The starting design is a 126-residue nanobody directed at a HicB-like antitoxin domain-containing protein from Pseudomonadota.

Target sequence: MLYPVAIEMGDDEHAYGIIFPDLPNCFSAGDTLDEALNNAHEAAEMYLEDLAERQIPPPQASNLERLQMDPEYHGWSWAIIDVNIEPYCSVQQPQRDER

Starting binder sequence: QVQLVETGGGLVQPGGSLRLSCTASGFTFDIFYERWVRQAPGKGLEWLSGIQVRAGITTYADSVKGRFTISRDNAKNTLYLQMNSLQPDDTAVYFCAALAFRRRSGGGGYIFGEYWGQGTQVTVSS

A model of the two together, with the target as the first chain:
């Protein structure tokens, strides 16, 4: 699933900060943009694993263009993180029908 | 760990003004995003305004745009909300919230947190 992320750009003295609009309380940081984005991918996987343990399915990803029109996110930088949600889906049920 | 304390709430007449403050205290945490959120009686949380702490970029909900102004004194770790032209439907508990992190000692990444104040009551009534 392609999750949009909002980015506060960093510099030589400040870390890059990342939030997931669709994953409440999921965020990451890094000393470089690449580090922050890699950390964000890992943070999302841990977040979805925790939800799955509580039987909560992965949230739907918002459309990036709709997020960019949201006043809350005006002036943020954006990227998209591709997360494999299949391990965390609620539709994965114990096999009753063998294949 | 960051602690947030809101002050400046109270009773005000319609058309009046209040200035809320939110002072952050915390050892070695970097706040990168702060916001104001309110909860009116019997309603859910409503996001009002946010600020990217380093970039200084501010955003506002349509419901408060032009009446409310967010600002921050980075030297004092204090967030402000100037509220003008207050109306009875602005009555709520007002919270500040912060996203913060710090680098772990000895390396190994970052510690993250979202922090909330306990809230301050604003009542707009004649």

Numbering runs sequentially along each chain, not by an antibody scheme. The binder's CDR1 and CDR2 loops gather around target Glu8, Ile19 and Trp76, while its framework Trp47 rests against target Glu72. CDR3 lies along the target strand from Phe27 to Gly30, with binder Arg103 forming a salt bridge to target Asp31. All structures and outcomes here are computed, not measured.

## Trial 1: Gln52Trp and Val53Lys

In CDR2, Gln52 lies against target Glu8 and Trp76, and Val53 grazes that glutamate. With Gln52Trp and Val53Lys, predicted binding comes out weaker than for the starting design. No reliable pose emerges, so contacts cannot explain the loss.

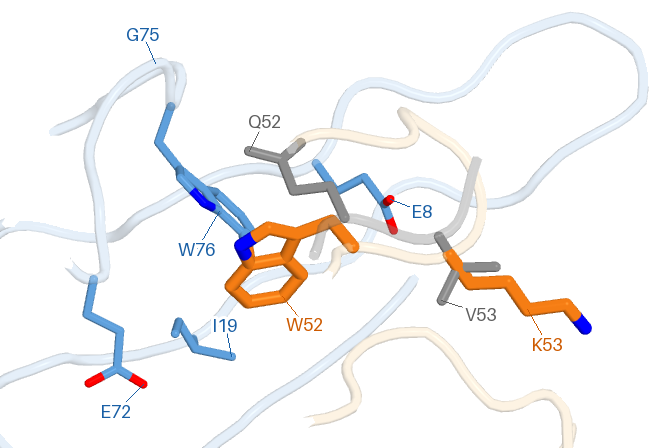
Gln52Trp and Val53Lys near target Glu8 and Trp76, with old side chains gray, new ones orange and target residues blue. Here and below, any dashes link polar atoms that lie close in one sampled model; the discussion ignores those that don't recur across predictions.

## Trial 2: Phe32Ile, Tyr33Ile, Gln52Ser and Val53Ile

The same CDR2 pair changes along with two CDR1 aromatics: Phe32, which touches target Glu8, Gly17 and Ile19, and Tyr33, which touches target Trp76. Computed against the starting design, the outcome is negative for binding. The pose is uncertain; losing aromatic surface may matter, but no single substitution can be blamed.

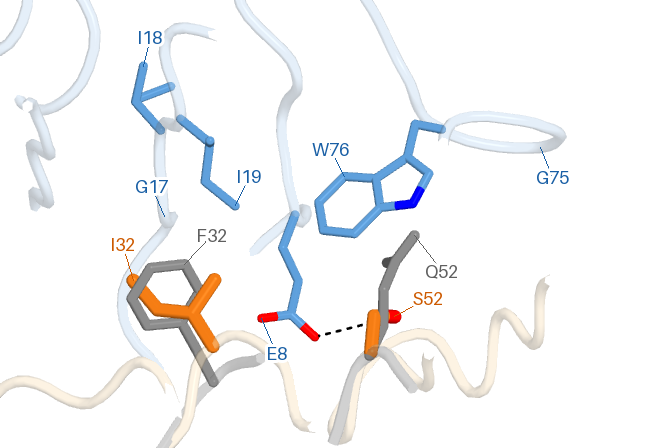
Phe32Ile and Gln52Ser near target Glu8, Ile19 and Trp76.

## Trial 3: Arg54Tyr

Arg54 in CDR2 hydrogen-bonds to target Glu8 and Met9, touches Gly10 and His14, and pairs with Asp11. The binder carrying Arg54Tyr is predicted to outperform the starting design, and becomes the working design.

Tyr54 keeps only the backbone bond to target Glu8 and the packing against His14, while binder Ala55 gains a backbone bond to target Glu8. The salt bridge seems dispensable, and a neutral, polar side chain may sit better beside the histidine.

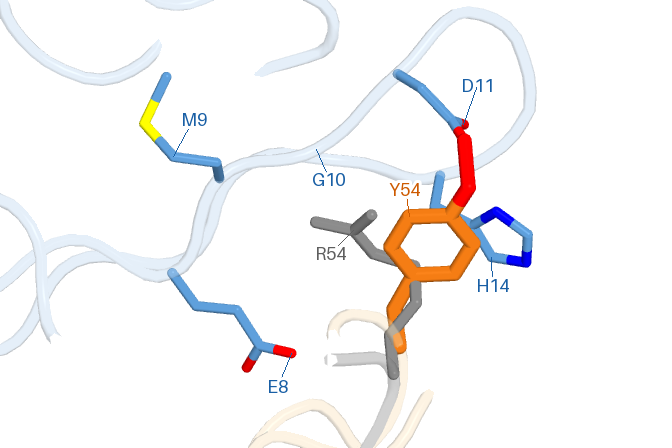
Arg54Tyr beside target Glu8, Asp11 and His14.

## Trial 4: Phe112Ala

Phe112 in CDR3 covers target Phe27, Ser28 and Ala29. It would seem that Phe112Ala leaves predicted affinity where it was, and it is not kept. Alanine still reaches target Phe27 and Ser28, and binder Tyr110 adds packing against target Ala15 and Asp31, perhaps offsetting contacts lost elsewhere.

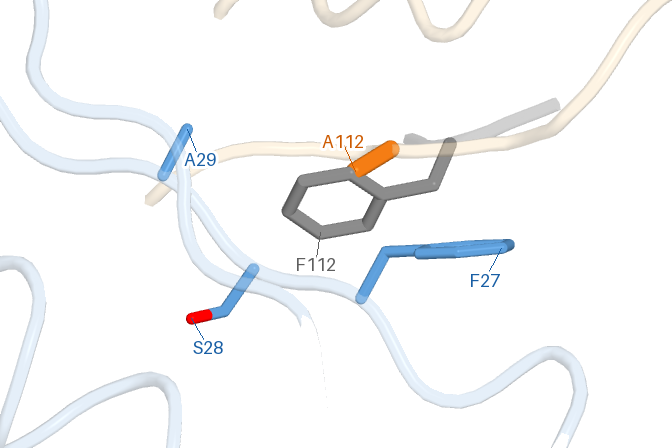
Phe112Ala over target Phe27, Ser28 and Ala29.

## Trial 5: Tyr33Arg

Binder Tyr33 hydrogen-bonds to target Glu72 and leans on Trp76. With Tyr33Arg, modelled affinity is diminished versus the working design. Arginine forms a salt bridge to target Glu72 and touches Ile19 and Trp76, but binder Phe32, Gln52 and Ala55 lose interactions with target Ile19, Gly75 and Glu8, respectively. In this setting, those losses may outweigh the new charge pair.

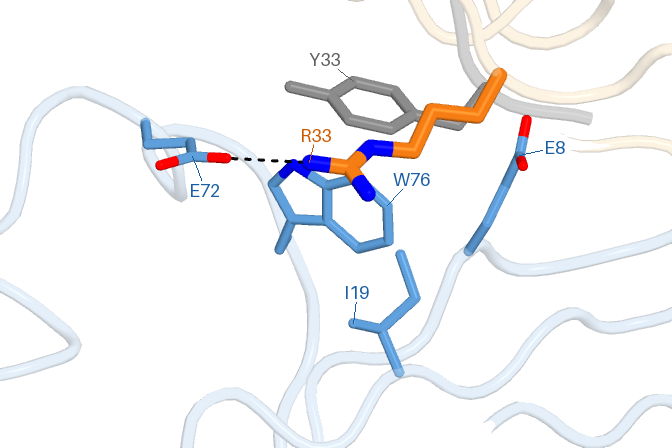
Tyr33Arg among target Ile19, Glu72 and Trp76.

## Trial 6: Tyr54Arg and Phe101Pro

Binder Tyr54 engages target Glu8 and His14, and Phe101 in CDR3 touches target Ala15. With Tyr54Arg and Phe101Pro, predicted binding comes out far weaker than for the working design. There is no dependable pose. Undoing trial 3 probably contributes, but proline's share cannot be separated.

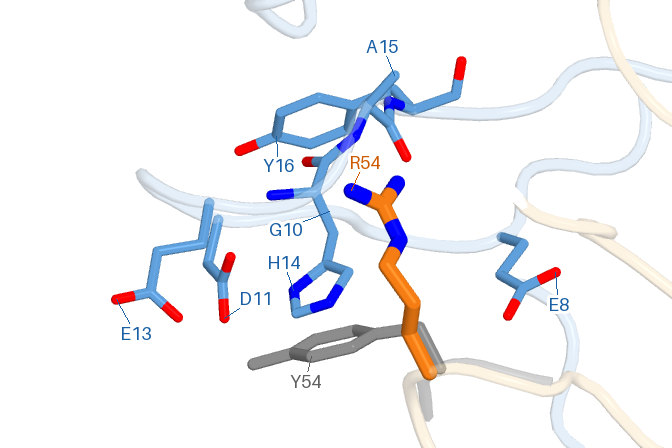
Tyr54Arg near target Glu8 and His14, with the variant laid onto the earlier design's pose.

## Trial 7: Phe32Lys and Tyr54Gly

Binder Phe32 sits on target Gly17 and Ile19, while binder Tyr54 holds target Glu8 and His14. Computed against the working design, the pair is strongly negative for binding. Lysine pairs with target Glu8 and bonds to the Ala15 backbone, but glycine hardly reaches the target, and binder positions 54 and 55 lose their backbone bonds. New polar contacts apparently cannot make up for removing both rings.

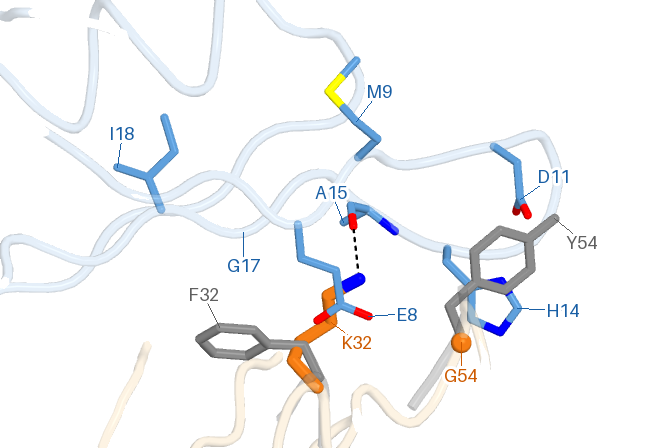
Phe32Lys and Tyr54Gly near target Glu8, His14 and Ala15.

## Trial 8: Ala55Arg

Ala55 in CDR2 bonds through its backbone to target Glu8. The binder carrying Ala55Arg roughly matches the working design in predicted binding, and is not adopted. Arginine loses that bond and only brushes target Glu8 and Met9, suggesting that this position contributes little.

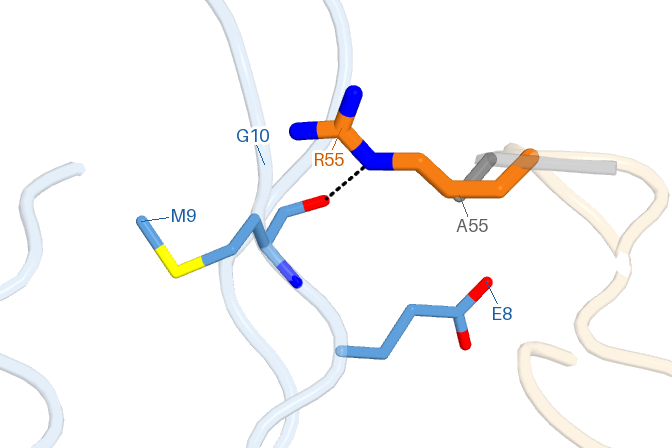
Ala55Arg beside target Glu8, Met9 and Gly10.

## Trial 9: Gly108Ser and Gly109Leu

Neither of these CDR3 glycines has a lasting target contact. It would seem that Gly108Ser and Gly109Leu leave predicted affinity higher, and both join the working design.

Ser108 merely skims target Glu35, and Leu109 finds no stable partner. Elsewhere, CDR1 gains packing against target Glu8 and Glu72 while CDR2 loses hydrogen bonds. The contacts offer no clear explanation, though replacing flexible glycines may steady the loop.

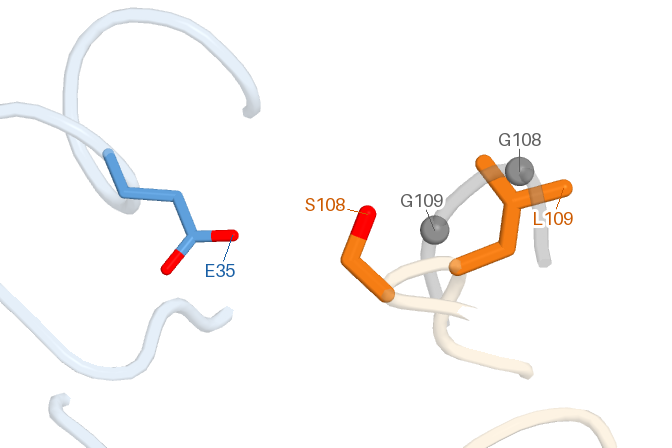
Gly108Ser and Gly109Leu near target Glu35, with the old binder laid onto the new pose.

## Trial 10: Phe101Pro

Binder Phe101 now spans target Ala15 and Ala29. With Phe101Pro alone, computed affinity is diminished versus the working design. Proline only grazes target Ala29, although binder Leu109 picks up target Asn39. Lost ring packing or a constrained backbone may be the cost in this version of the loop.

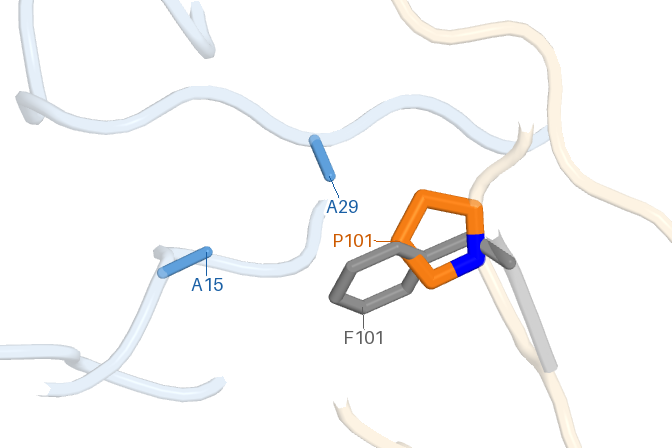
Phe101Pro beside target Ala15 and Ala29.

## Trial 11: Tyr33Arg

In the current working design, Tyr33 touches target Ile19 and Trp76, and both packs against and hydrogen-bonds to Glu72. With Tyr33Arg, predicted binding comes out about equal, so tyrosine stays.

Arginine again pairs with target Glu72 and touches Ile19, and now adds a backbone bond to Glu8. That bond may help balance the packing lost by binder Gln52 and Leu99, which could explain the difference from trial 5.

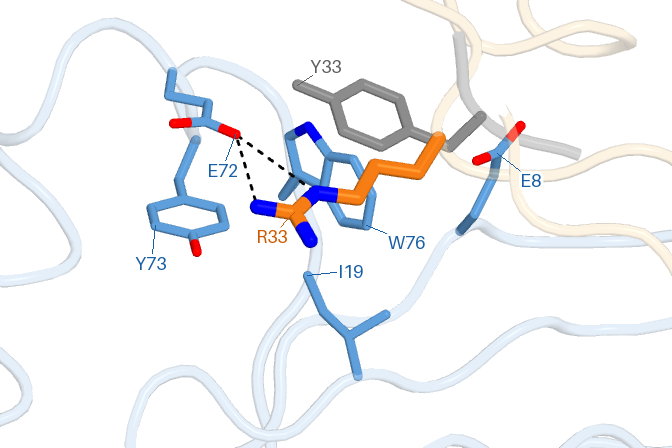
Tyr33Arg among target Glu8, Ile19 and Glu72.

## Trial 12: Tyr54Asn

Binder Tyr54 still bonds to target Glu8 and rests on His14. Computed against the working design, Tyr54Asn is flat for binding and is not carried forward. Asparagine stays against target His14 and bonds to the Met9 backbone instead, suggesting that a smaller polar residue can stand in for the ring.

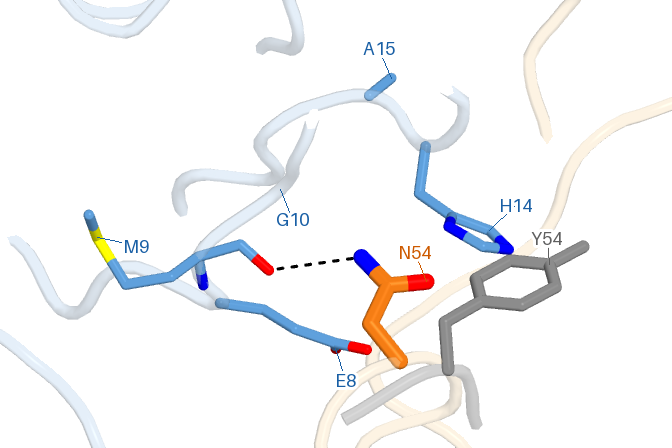
Tyr54Asn near target Glu8, Met9 and His14.

## Trial 13: Tyr33Arg, Phe101Pro, Arg102Lys and Phe112Ala

Binder Tyr33 contacts target Ile19, Glu72 and Trp76. In CDR3, Phe101 touches target Ala15 and Ala29, Phe112 covers target Phe27 through Ala29, and Arg102 has no regular partner. The binder carrying all four substitutions is predicted to outperform the working design, and replaces it.

Arg33 repeats its trial 11 contacts, while Pro101, Lys102 and Ala112 make little or no contact. Binder Asp30 gains target His14 and a bond to the Ala15 backbone. Binder Leu109 and Ile111 lie along the target strand, suggesting that CDR3 settles differently. Three of these substitutions were neutral or unfavorable alone, so their effects appear to depend on context, and none can take sole credit.

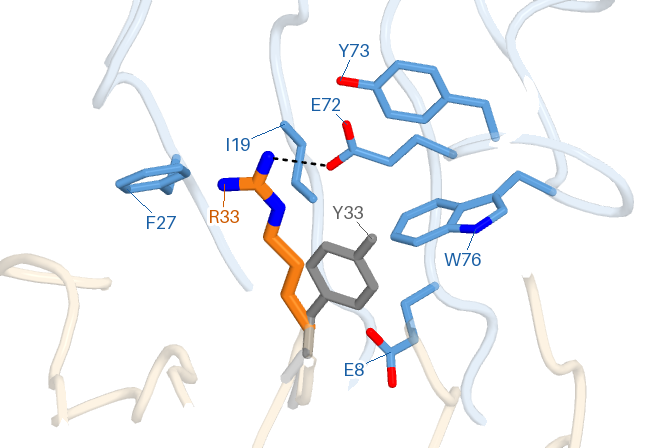
Tyr33Arg with target Glu8, Ile19, Glu72 and Trp76.

## Trial 14: Phe32Gly, Tyr54Arg, Gly107Lys and Ser108Gly

Binder Phe32 nestles against target Glu8 and Ala15 through Gly17, and binder Tyr54 against target His14. Binder Gly107 and Ser108 skim target Asp31 and Glu35, respectively. It would seem that these substitutions leave predicted affinity far lower than the working design's. No trustworthy pose results, but losing the rings at binder positions 32 and 54 echoes trial 7.

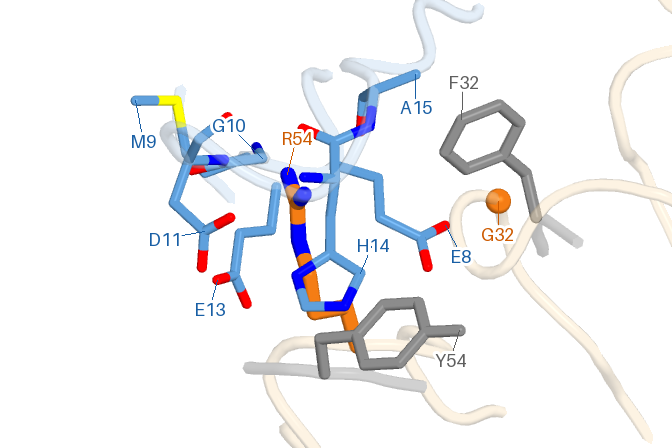
Tyr54Arg and Phe32Gly near target Glu8, His14 and Ala15, with the variant laid onto the earlier design's pose.

## Trial 15: Arg103Ile, Ser108Lys, Leu109Phe and Ile111Leu

In CDR3, Arg103 pairs with target Asp31, and Ser108 brushes target Glu35. Binder Leu109 and Ile111 cover target Phe27 through Gly30, with the leucine's backbone bonding to target Asn39. With all four replaced, expected affinity is diminished versus the working design.

Lys108 finds a salt bridge to target Glu42, but Ile103 disengages, Phe109 keeps only target Ala29, and Leu111 makes only glancing contact. A looser hold on the strand and the neighboring aspartate is a plausible cause.

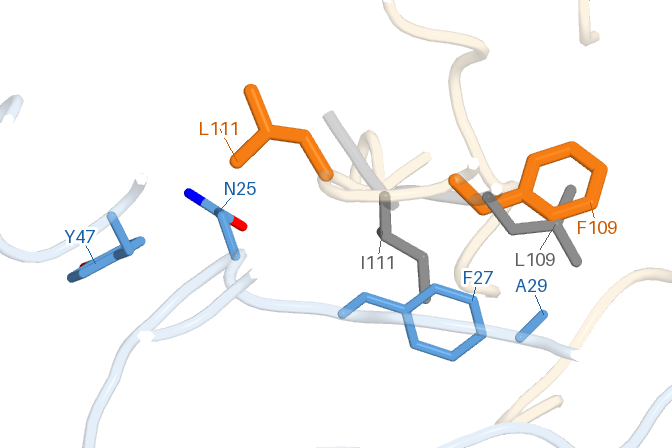
Leu109Phe and Ile111Leu near target Phe27 and Ala29, with the old binder laid onto the new pose.

## Trial 16: Asp30Ser, Phe32Tyr, Arg33Phe and Tyr54Val

Binder Asp30, Phe32 and Tyr54 together cover target His14 through Gly17, while binder Arg33 engages target Glu8, Ile19 and Glu72. With these substitutions, predicted binding comes out weaker than for the working design.

All four new residues still touch the target, and Tyr32 takes over from binder position 30 in bonding to the target Ala15 backbone. Phe33 reaches target Trp76 but cannot form the salt bridge to Glu72, which may account for part of the loss.

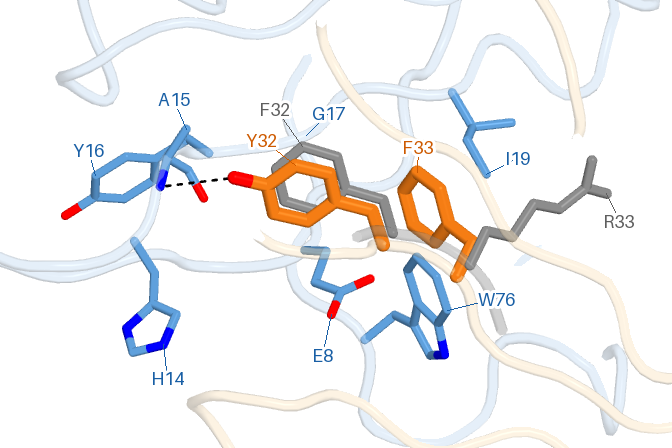
Phe32Tyr and Arg33Phe near target Glu8, Ala15, Ile19 and Trp76.

## The final design

The best design is the one from trial 13, predicted to bind far better than the start. It carries Tyr33Arg, Arg54Tyr, Phe101Pro, Arg102Lys, Gly108Ser, Gly109Leu and Phe112Ala, and its interface is modelled with confidence.

Final binder sequence: QVQLVETGGGLVQPGGSLRLSCTASGFTFDIFRERWVRQAPGKGLEWLSGIQVYAGITTYADSVKGRFTISRDNAKNTLYLQMNSLQPDDTAVYFCAALAPKRRSGGSLYIAGEYWGQGTQVTVSS

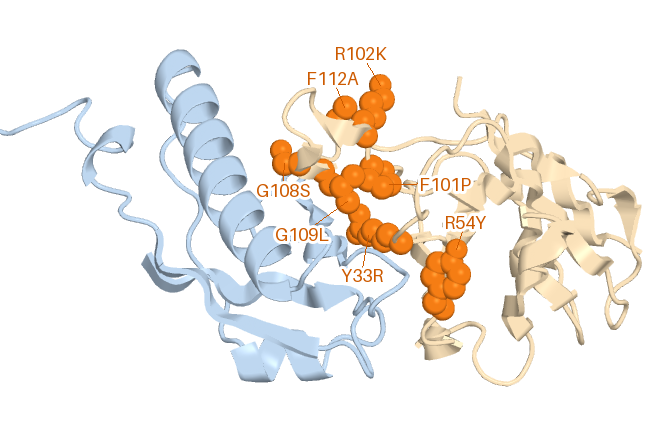
The whole final complex, with the target pale blue, the binder pale orange and side chains that differ from the start as orange spheres.

## What this target wants

Around target Glu8 and His14 through Gly17, the predictions favor phenylalanine at binder position 32 and a neutral, polar residue, tyrosine or asparagine, at 54. In the final design, binder Asp30 bonds to the target backbone, and the backbones of binder positions 33 and 53 bond to target Glu8. Position 33 seems to suit a side chain that can bond to target Glu72: tyrosine, or arginine in a compatible background.

In CDR3, the predictions favor Arg103 opposite target Asp31, with aliphatic Leu109 and Ile111 over the target strand from Phe27 to Gly30, although these are supported only as a group. Binder positions 55 and 112 tolerate the changes tried.

They argue against removing the rings at binder positions 32 and 54 together, leaving both 108 and 109 as glycine, or introducing Pro101 alone. They also discourage trading established packing for a new salt bridge, which repeatedly accompanies weaker predicted binding.